# Reshaping a helical minibinder against a Trichoplax calponin-homology domain

The target was a calponin-homology (CH) domain-containing protein from Trichoplax, and the sequence used may represent just one domain of it.

Target sequence: MADIAPGYWLSPPKTYSSRDKRDLGKEMKVLHWISAIIGRSLGDDNAPAKLRDGIALCELINQLQPGSVSSITRSRSSFGKIQNISKFLKAAELYGVNKEDLFLPSTLYDGHHMVEVINAIESLALRVSHML

Starting 94-residue minibinder: SEEREELIERVEREIRILKAILEAFELDNKDAQRLIREARRLVRRLRRDGGKGDAVEELIRELRRVQAKLRKELREALREAREKGFFRKDDDDQ

Predicted starting complex, target first:
Amino acid sequence: MADIAPGYWLSPPKTYSSRDKRDLGKEMKVLHWISAIIGRSLGDDNAPAKLRDGIALCELINQLQPGSVSSITRSRSSFGKIQNISKFLKAAELYGVNKEDLFLPSTLYDGHHMVEVINAIESLALRVSHML
Amino acid sequence: SEEREELIERVEREIRILKAILEAFELDNKDAQRLIREARRLVRRLRRDGGKGDAVEELIRELRRVQAKLRKELREALREAREKGFFRKDDDDQ
């Protein structure tokens, strides 16, 4: 180890899981689905920024089942945004999404592992027919 | 009545959800589109008619029947979306 120059890699670039690979086409479809249900456009791209404050997700689950999130924080603070994401995740679990299919609030807020965020929203979409 | 309004609101929400799925995943489901049009016509007639009687009760029964069919089409639309690659198949690893 002491004889390896800085920045040298001894092995191929790390690839931990194909689950970390973003699918921008799927993200676009999820944004369109959310937009149609909540009645306002989130656009076609940049899902991490568009969902980061948790407001659209809370509005989504309130359209699927009214009263799921009693209050949505409109604060610009990181705490308020993380609060919204947490409220959505709790409501999604109550709606019937398995806990192992959910993500941590920091996953969305930091924009890491968006595959996990999209998978959770897909799991929520699958539960719709069971709850209607 | 309040029960009538609750049914109308539920049907309208279900229409909105079904339409969102069909559009987002580009599904060509003519049965779902026909049911959406039928449900909207029934809702319009119920909203126009504030009266009571056998005709209104028949419209309510019809709307409930259409609602059941809408829910079936919603399940089918989600299945079709999964088959087009929006969701992973349930038996991918089996």
């Amino acid at each position: 180890m002491a004889d390896i120059a800085p920045g040298y890699w001894l092995s191929p670039p790390k690839t931990y899981s194909s689950r970390d690979k973003r699918d921008l086409g799927k993200e676009m479809k999820v944004l369109h689905w959310i937009s149609a249900i909540i009645g306002r456009s989130l656009g076609d791209d940049n899902a991490p920024a568009k969902l980061r404050d948790g407001i659209a997700l809370c509005e989504l689950i309130n359209q699927l089942q009214p009263g799921s999130v009693s209050s949505i924080t409109r604060s610009r603070s990181s705490f308020g945004k993380i609060q919204n994401i947490s409220k959505f995740l709790k409501a999604a679990e109550l709606y019937g999404v398995n806990k192992e299919d959910l993500f941590l609030p920091s996953t969305l807020y930091d924009g890491h592992h968006m595959v996990e965020v999209i998978n959770a929203i897909e799991s929520l979409a699958l539960r719709v027919s069971h709850m209607l | 009545s309040e029960e009538r309004e609750e049914l109308i609101e539920r049907v309208e929400r279900e229409i909105r959800i079904l339409k969102a799925i069909l559009e987002a995943f580009e599904l060509d489901n003519k049965d779902a589109q026909r049911l959406i049009r039928e449900a909207r016509r029934l809702v319009r007639r119920l909203r126009r008619d504030g009266g009571k009687g056998d005709a209104v009760e028949e419209l309510i029964r019809e709307l409930r029947r259409v609602q059941a069919k809408l829910r079936k089409e919603l399940r089918e639309a989600l299945r079709e979306a999964r088959e087009k690659g929006f969701f992973r198949k349930d038996d991918d690893d089996q």

The site was mostly helical, with the target's hydrophobic Trp33, Ile37, Leu64, Leu126, Val128 and Leu132 lying among polar residues such as Lys29, Gln63 and Glu122. All the structures and changes in binding described here came from prediction, not measurement.

On the binder's first helix, Arg13 and Arg16 met target Gln63, Ile17 lay against target Ile37 and Leu64, and Ile21 and Ala24 covered target Trp33. The third helix reached target Ser129 and Leu132, while Phe87 in the binder's tail loop rested on target Glu122, Ala125 and Leu126. Each mutant was built on the running best and compared with it.

## R13Y, R16D and F87E

Together, R13Y, R16D and F87E were predicted to weaken binding. The mutant could not be placed reliably, but acids had replaced the binder's hydrogen-bond donor to target Gln63 and its ring against target Glu122. Repulsion from that glutamate may have contributed.

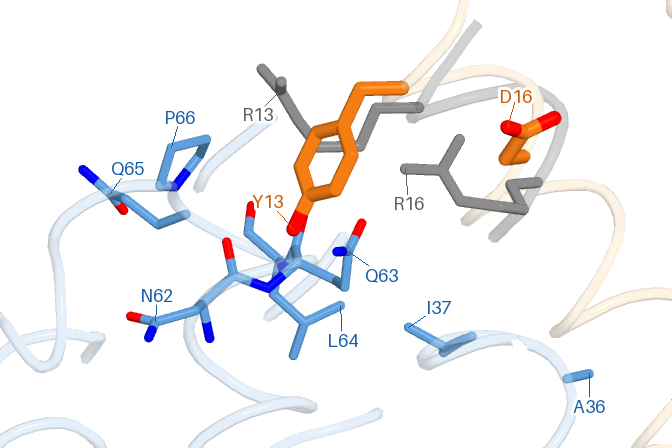
R13Y and R16D overlaid on the earlier pose near target Ile37, Gln63 and Pro66, with old side chains gray, new ones orange and target residues blue. The close-ups each come from a single predicted structure, whose polar contacts are dashed; the description keeps to bonds found in a majority of the models.

## I21S

I21S was predicted to improve binding greatly and became the running best. The first-helix isoleucine had leaned on target Trp33, whereas serine hydrogen-bonded to it. Binder Phe25 also reached that tryptophan, and binder Arg82 met target Leu126. A small polar side chain probably satisfied the indole while letting its neighbours settle closer.

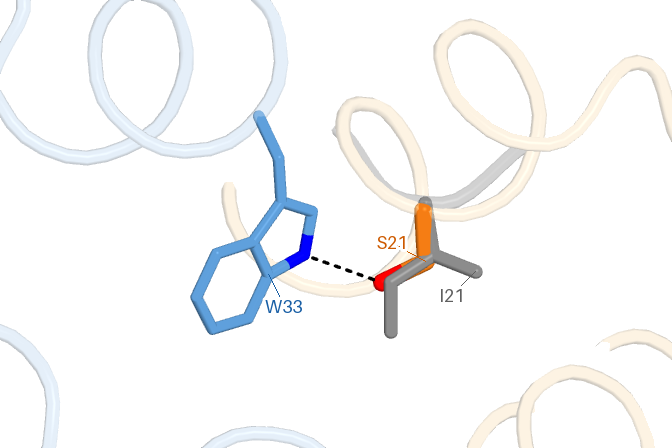
I21S beside target Trp33.

## S21F, L74Q and R88K

The combination of S21F, L74Q and R88K was predicted to impair binding severely. No dependable pose emerged, but phenylalanine could not have kept the serine's hydrogen bond to target Trp33. The binder's Leu74 and Arg88 had touched target Leu132 and Asn119, respectively, so those substitutions may also have mattered.

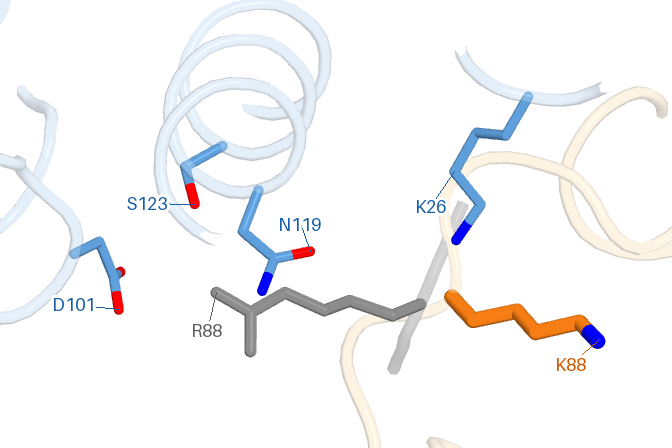
R88K near target Lys26, Asp101 and Asn119.

## R71K, K89A and D90S

R71K, K89A and D90S were predicted to strengthen binding, and all were carried forward. On the binder's third helix, Lys71 kept the arginine's contact with target Leu132 and added a hydrogen bond to its backbone. In the tail, position 89 stayed free, while Ser90 hydrogen-bonded to target Asp101, which the unengaged aspartate might have repelled. Binder Ile17 and Leu18 also reached target Leu132 as Leu74 left it. No single substitution could be credited.

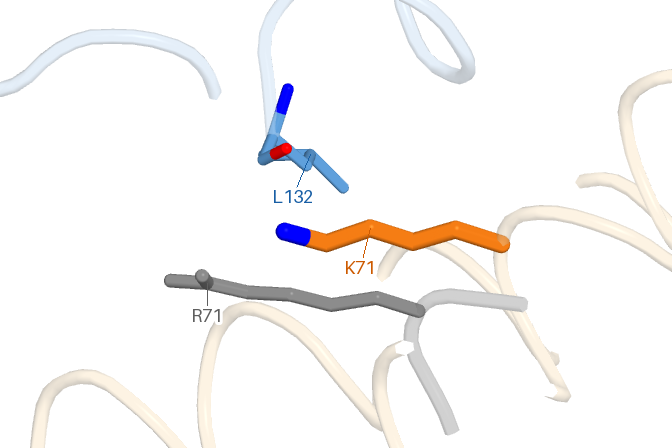
R71K beside target Leu132.

## Q33W, L74W and R88F

The mutant carrying Q33W, L74W and R88F was predicted to weaken binding. Binder position 33 stayed off the interface, while Trp74 extended the leucine's contact with target Ser129 to Val128 and Leu132. Binder Phe88 traded a salt bridge with target Asp101 for the surface around Val30 and Trp33. The pose shifted and binder Phe86 lost a backbone hydrogen bond to target Lys26, so polar losses may have outweighed the added packing.

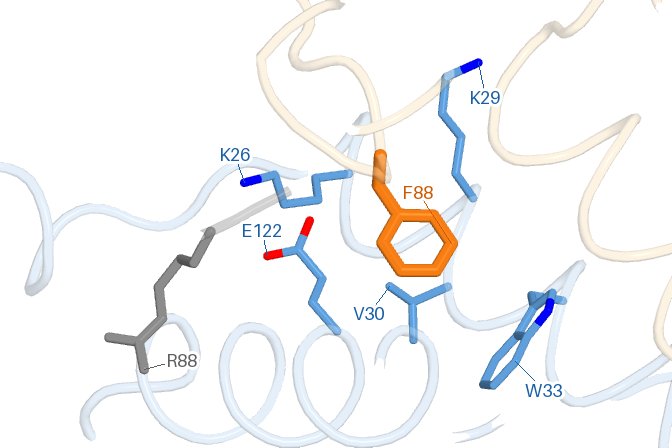
R88F near target Val30, Trp33 and Glu122, with the old binder overlaid on the new pose.

## I17T, L18I and K19R

In the first helix, I17T, L18I and K19R were predicted to impair binding. Binder Ile17 had nestled among target Ile37, Leu64, Val128 and Leu132, a greasy patch that the smaller, polar threonine only grazed. That seemed the likeliest cause, since position 18 still met target Leu132 and position 19 remained unengaged.

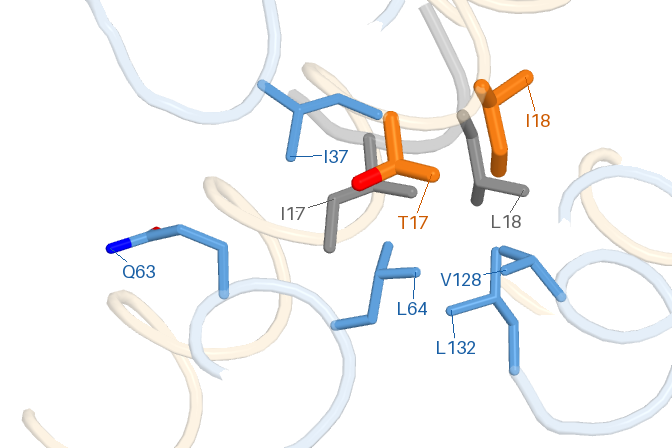
I17T and L18I near target Ile37, Leu64, Val128 and Leu132.

## R16Q, L78R and F87L

Weaker binding was predicted for R16Q, L78R and F87L. In a shifted pose, binder position 16 switched its hydrogen bond from target Gln63 to the Ala36 backbone. Binder Arg78 kept target Leu126 and bonded to His130, but Leu87 lost the ring's contact with target Glu122. The new hydrogen bonds apparently did not repay the losses.

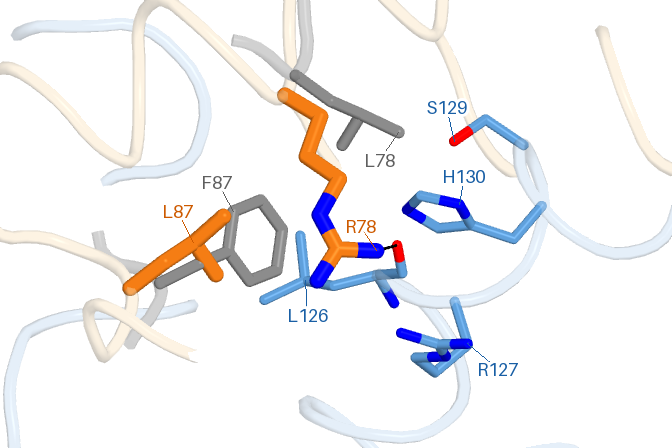
L78R and F87L near target Leu126 and His130, with the old binder overlaid on the new pose.

## R37A, V56A and L74W

The mutant carrying R37A, V56A and L74W was predicted to improve binding and became the running best. Where leucine had met target Ser129, binder Trp74 also reached Leu64 and Val128. The pose shifted, bringing binder Phe87 onto target Trp33 and Arg16 to the target's Ile37 backbone, while the first helix released target Leu132.

Neither alanine site touched the target steadily before or after, so the indole's reach into hydrophobic surface offered the simplest explanation. Still, L74W had fared differently alongside Q33W and R88F, and the alanines may have acted indirectly.

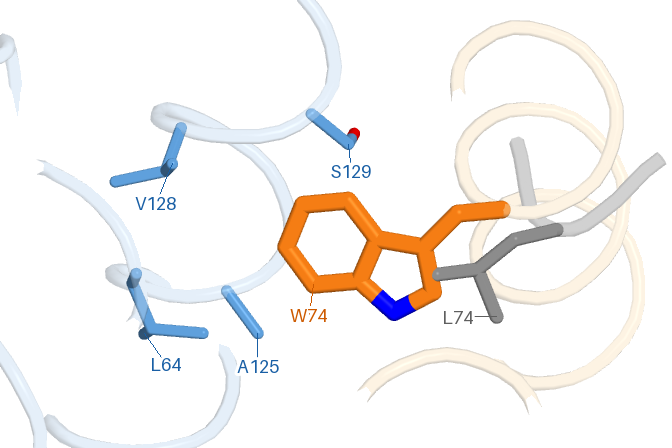
L74W near target Leu64, Val128 and Ser129, with the old binder overlaid on the new pose.

## F86E

On its own, F86E was predicted to weaken binding sharply. The tail phenylalanine had lain against target Glu122 and Leu126, whereas glutamate found no lasting partner and the binder shifted. A carboxylate was presumably ill suited to a spot between a leucine and another acid.

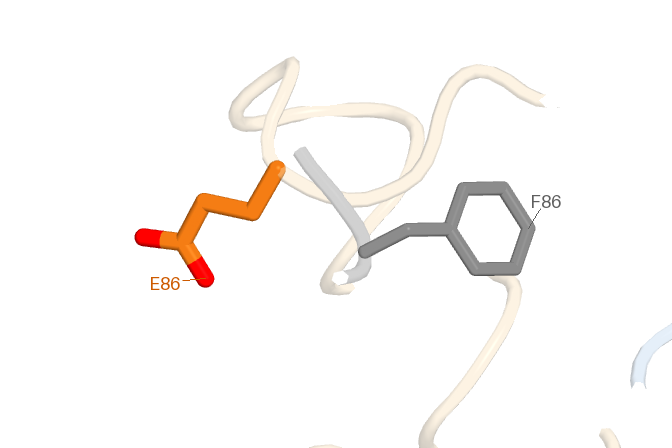
F86E with the old binder overlaid on the new pose and no target residue near enough to draw.

## R13M, I17R and F86P

R13M, I17R and F86P were predicted to impair binding greatly. Without a trustworthy pose, only the old contacts offered clues. Binder Arg17 brought charge to a position facing target Ile37 and Leu64, while the other substitutions removed the arginine beside target Gln63 and the ring against target Leu126.

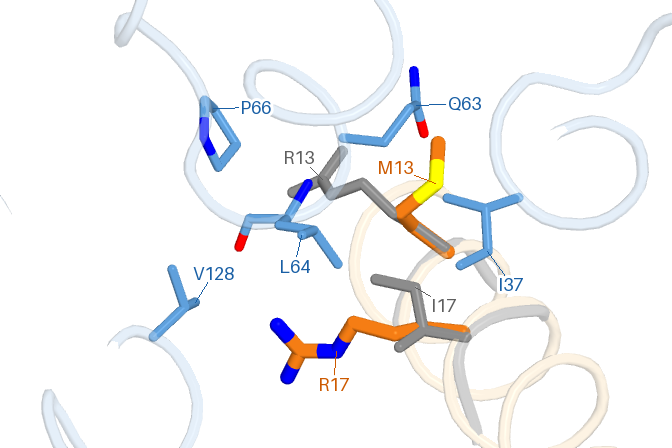
I17R and R13M overlaid on the earlier pose near target Ile37, Gln63, Leu64 and Pro66.

## F25A

F25A was predicted to leave binding essentially unchanged and was not kept. This first-helix ring had only brushed target Trp33, and alanine made no lasting contact. The pose shifted, parting binder Trp74 from target Leu64 and binder Arg75 from target Ser129 and His130. Gains elsewhere, including a hydrogen bond from binder Arg82 to the target's Leu126 backbone, may have compensated.

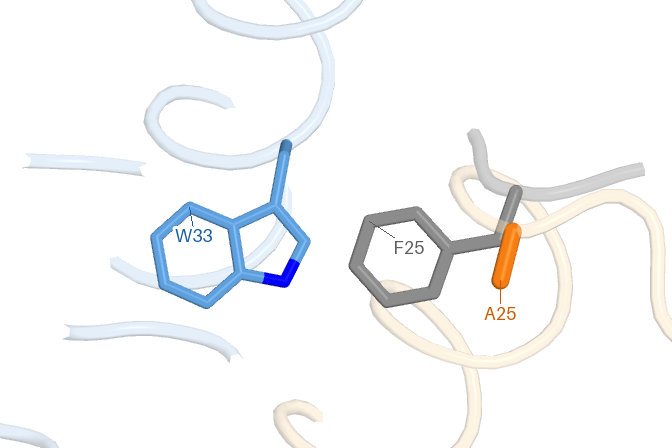
F25A beside target Trp33.

## E5R, R64E and L78V

Much weaker binding was predicted for E5R, R64E and L78V. On the third helix, Leu78 had spanned target Ala125, Leu126 and Ser129, but valine reached only Ser129 in a shifted pose. Its shorter reach was a plausible cause, although the charge reversals, both off the interface, could have contributed.

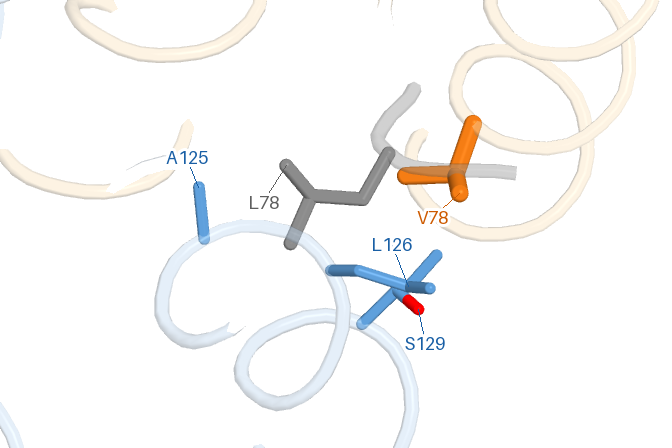
L78V beside target Ala125, Leu126 and Ser129.

## L46A, R88F and D92E

Combining L46A, R88F and D92E was predicted to impair binding severely. Binder Arg88 had made a backbone hydrogen bond to target Lys29, whereas phenylalanine merely skimmed target Lys26 and Glu122. As the pose moved, binder Glu26 lost its salt bridge to Lys29 too. Binder positions 46 and 92 stayed unengaged, though trimming Leu46 might have loosened the fold.

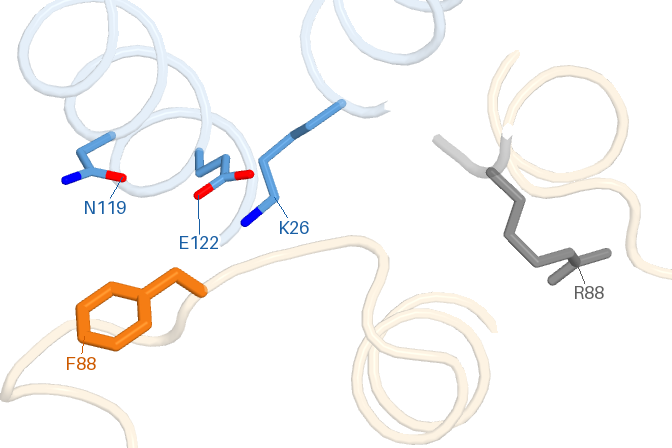
R88F near target Lys26, Asn119 and Glu122, with the old binder overlaid on the new pose.

## D28E

The single substitution D28E was predicted to weaken binding greatly. Neither acid in this binder loop held the target, yet the pose shifted and contacts with target Val30, Leu126 and His130 were lost. Direct contacts did not explain this; perhaps aspartate helped shape the turn after the first helix.

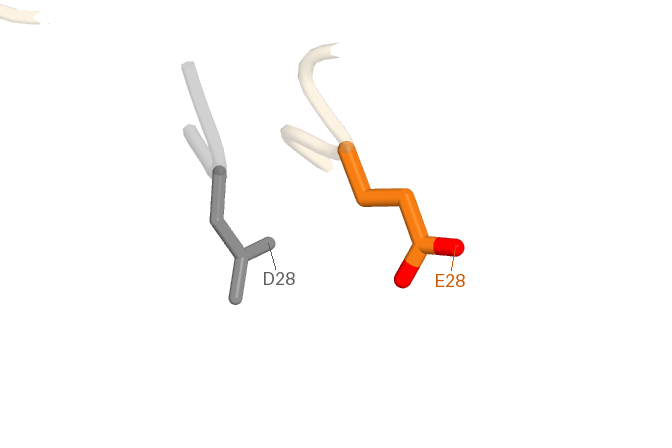
D28E, with no target residue near enough to draw.

## I17T, R40E and R88F

I17T, R40E and R88F were predicted to impair binding sharply. Binder position 17 left target Ile37 and Leu64 for Val128, and position 88 moved its backbone hydrogen bond from target Lys29 to Glu122. Position 40 stayed free. The shifted binder also lost its salt bridge to target Lys29, suggesting damage to both hydrophobic and polar anchors.

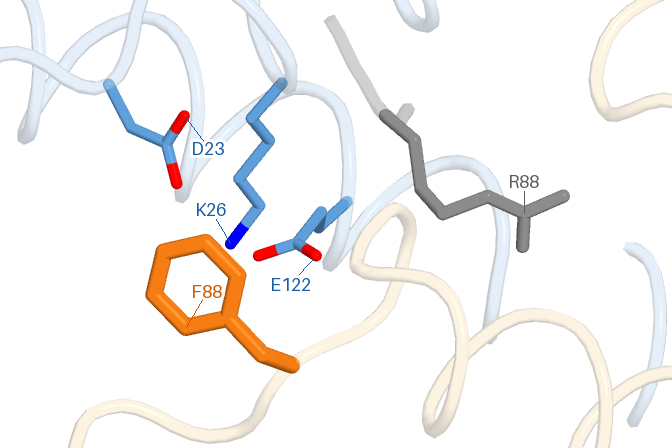
R88F near target Asp23, Lys26 and Glu122, with the old binder overlaid on the new pose.

## A24M, F25D and G85N

Binding was predicted to weaken with A24M, F25D and G85N. Binder Met24 lay against target Trp33 as alanine had, while positions 25 and 85 lost faint contacts with target Trp33 and Lys26, and the pose moved. Since F25A had been tolerated, the new charge, added bulk or lost glycine flexibility seemed likelier causes than the missing ring.

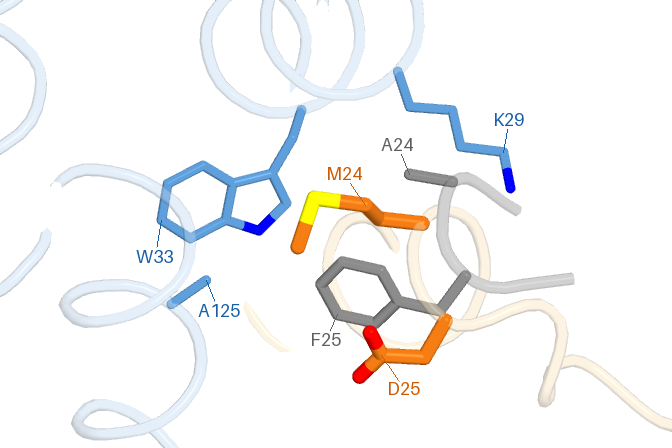
A24M and F25D near target Lys29, Trp33 and Ala125.

## R13I, K72R and R88L

Together, R13I, K72R and R88L were predicted to impair binding. Binder Ile13 kept target Pro66 but lost Gln63, and position 72 remained unengaged. In the tail, Leu88 lacked the backbone hydrogen bond to target Lys29, and Phe87 came off target Trp33. Shorter, nonpolar side chains may have suited these polar margins less well.

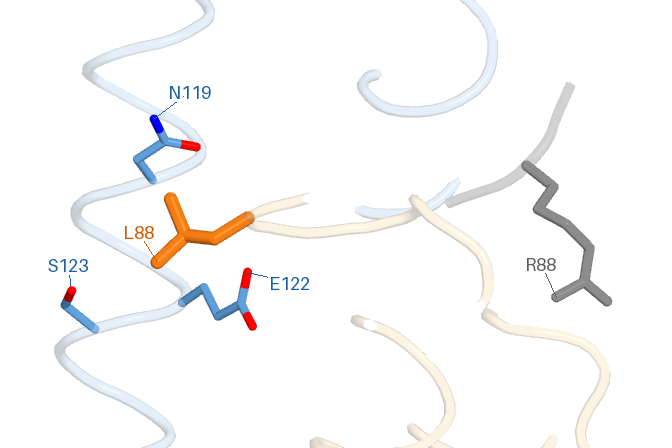
R88L near target Asn119, Glu122 and Ser123, with the old binder overlaid on the new pose.

## R13N, S21R and L78I

R13N, S21R and L78I were predicted to weaken binding severely. The complex could not be modelled with confidence. Arginine, like phenylalanine earlier, may have been too large for the serine's place beside target Trp33, but the side chains facing target Gln63 and Leu126 had changed too.

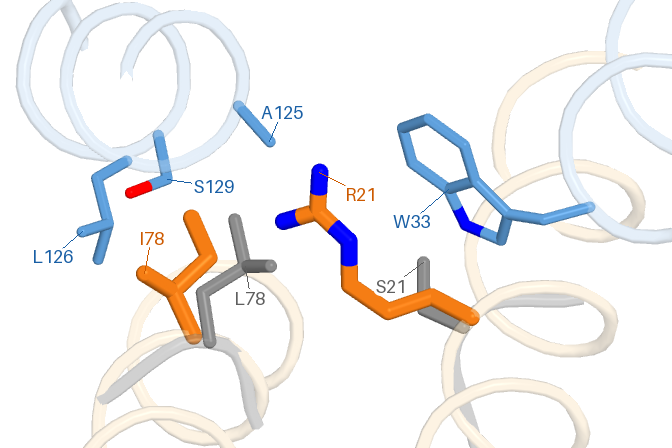
L78I and S21R overlaid on the earlier pose near target Trp33, Ala125, Leu126 and Ser129.

## R13A, L78I and F87L

A large loss of binding was predicted for R13A, L78I and F87L. In a shifted pose, binder Ala13 no longer reached target Gln63 or Pro66, and Ile78 kept only target Leu126. Binder Phe87 had spanned target Lys26, Lys29, Val30, Trp33 and Glu122, of which leucine retained just Glu122. These packing losses probably added up.

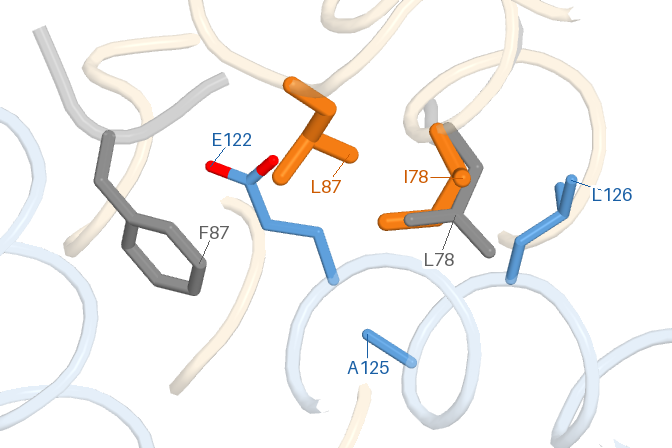
F87L and L78I near target Glu122, Ala125 and Leu126, with the old binder overlaid on the new pose.

## The design with I21S, R37A, V56A, R71K, L74W, K89A and D90S

The overall best carried these seven substitutions and was predicted to bind far more strongly than the starting design, through a confidently modelled interface.

Final sequence: SEEREELIERVEREIRILKASLEAFELDNKDAQRLIAEARRLVRRLRRDGGKGDAAEELIRELRRVQAKLKKEWREALREAREKGFFRASDDDQ

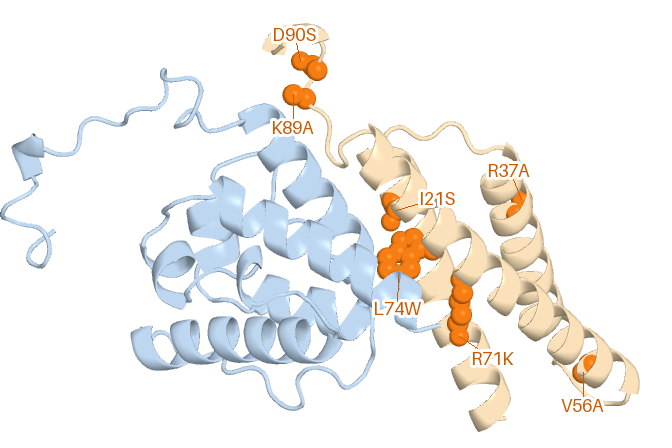
The final complex, with the target pale blue, the binder pale orange and side chains that differ from the start as orange spheres.

## What this target wants from a binder

On the binder's first helix, the predictions favored a small hydrogen-bonding serine at 21 against target Trp33, the only gain traced to a single substitution. They also favored hydrophobic Ile17 against target Ile37 and Leu64, and arginines at 13 and 16 near target Gln63. On the third helix, they favored Lys71 by target Leu132, a large aromatic at 74 by target Val128, and leucine at 78 across target Ala125 and Leu126. In the loops, they favored phenylalanines at 86 and 87, with Arg88 and Glu26 holding target Lys29. Most of these preferences were inferred from combined substitutions or contacts alone, and so remained tentative.

The predictions argued against an acid at binder position 86 and, less directly, against bulk at 21, polarity at 17, β-branching at 78 and hydrophobic replacements at 88. The binder's Phe25 appeared dispensable, whereas even a conservative change at its Asp28 was predicted to be costly, so a residue without target contacts was not necessarily free to vary.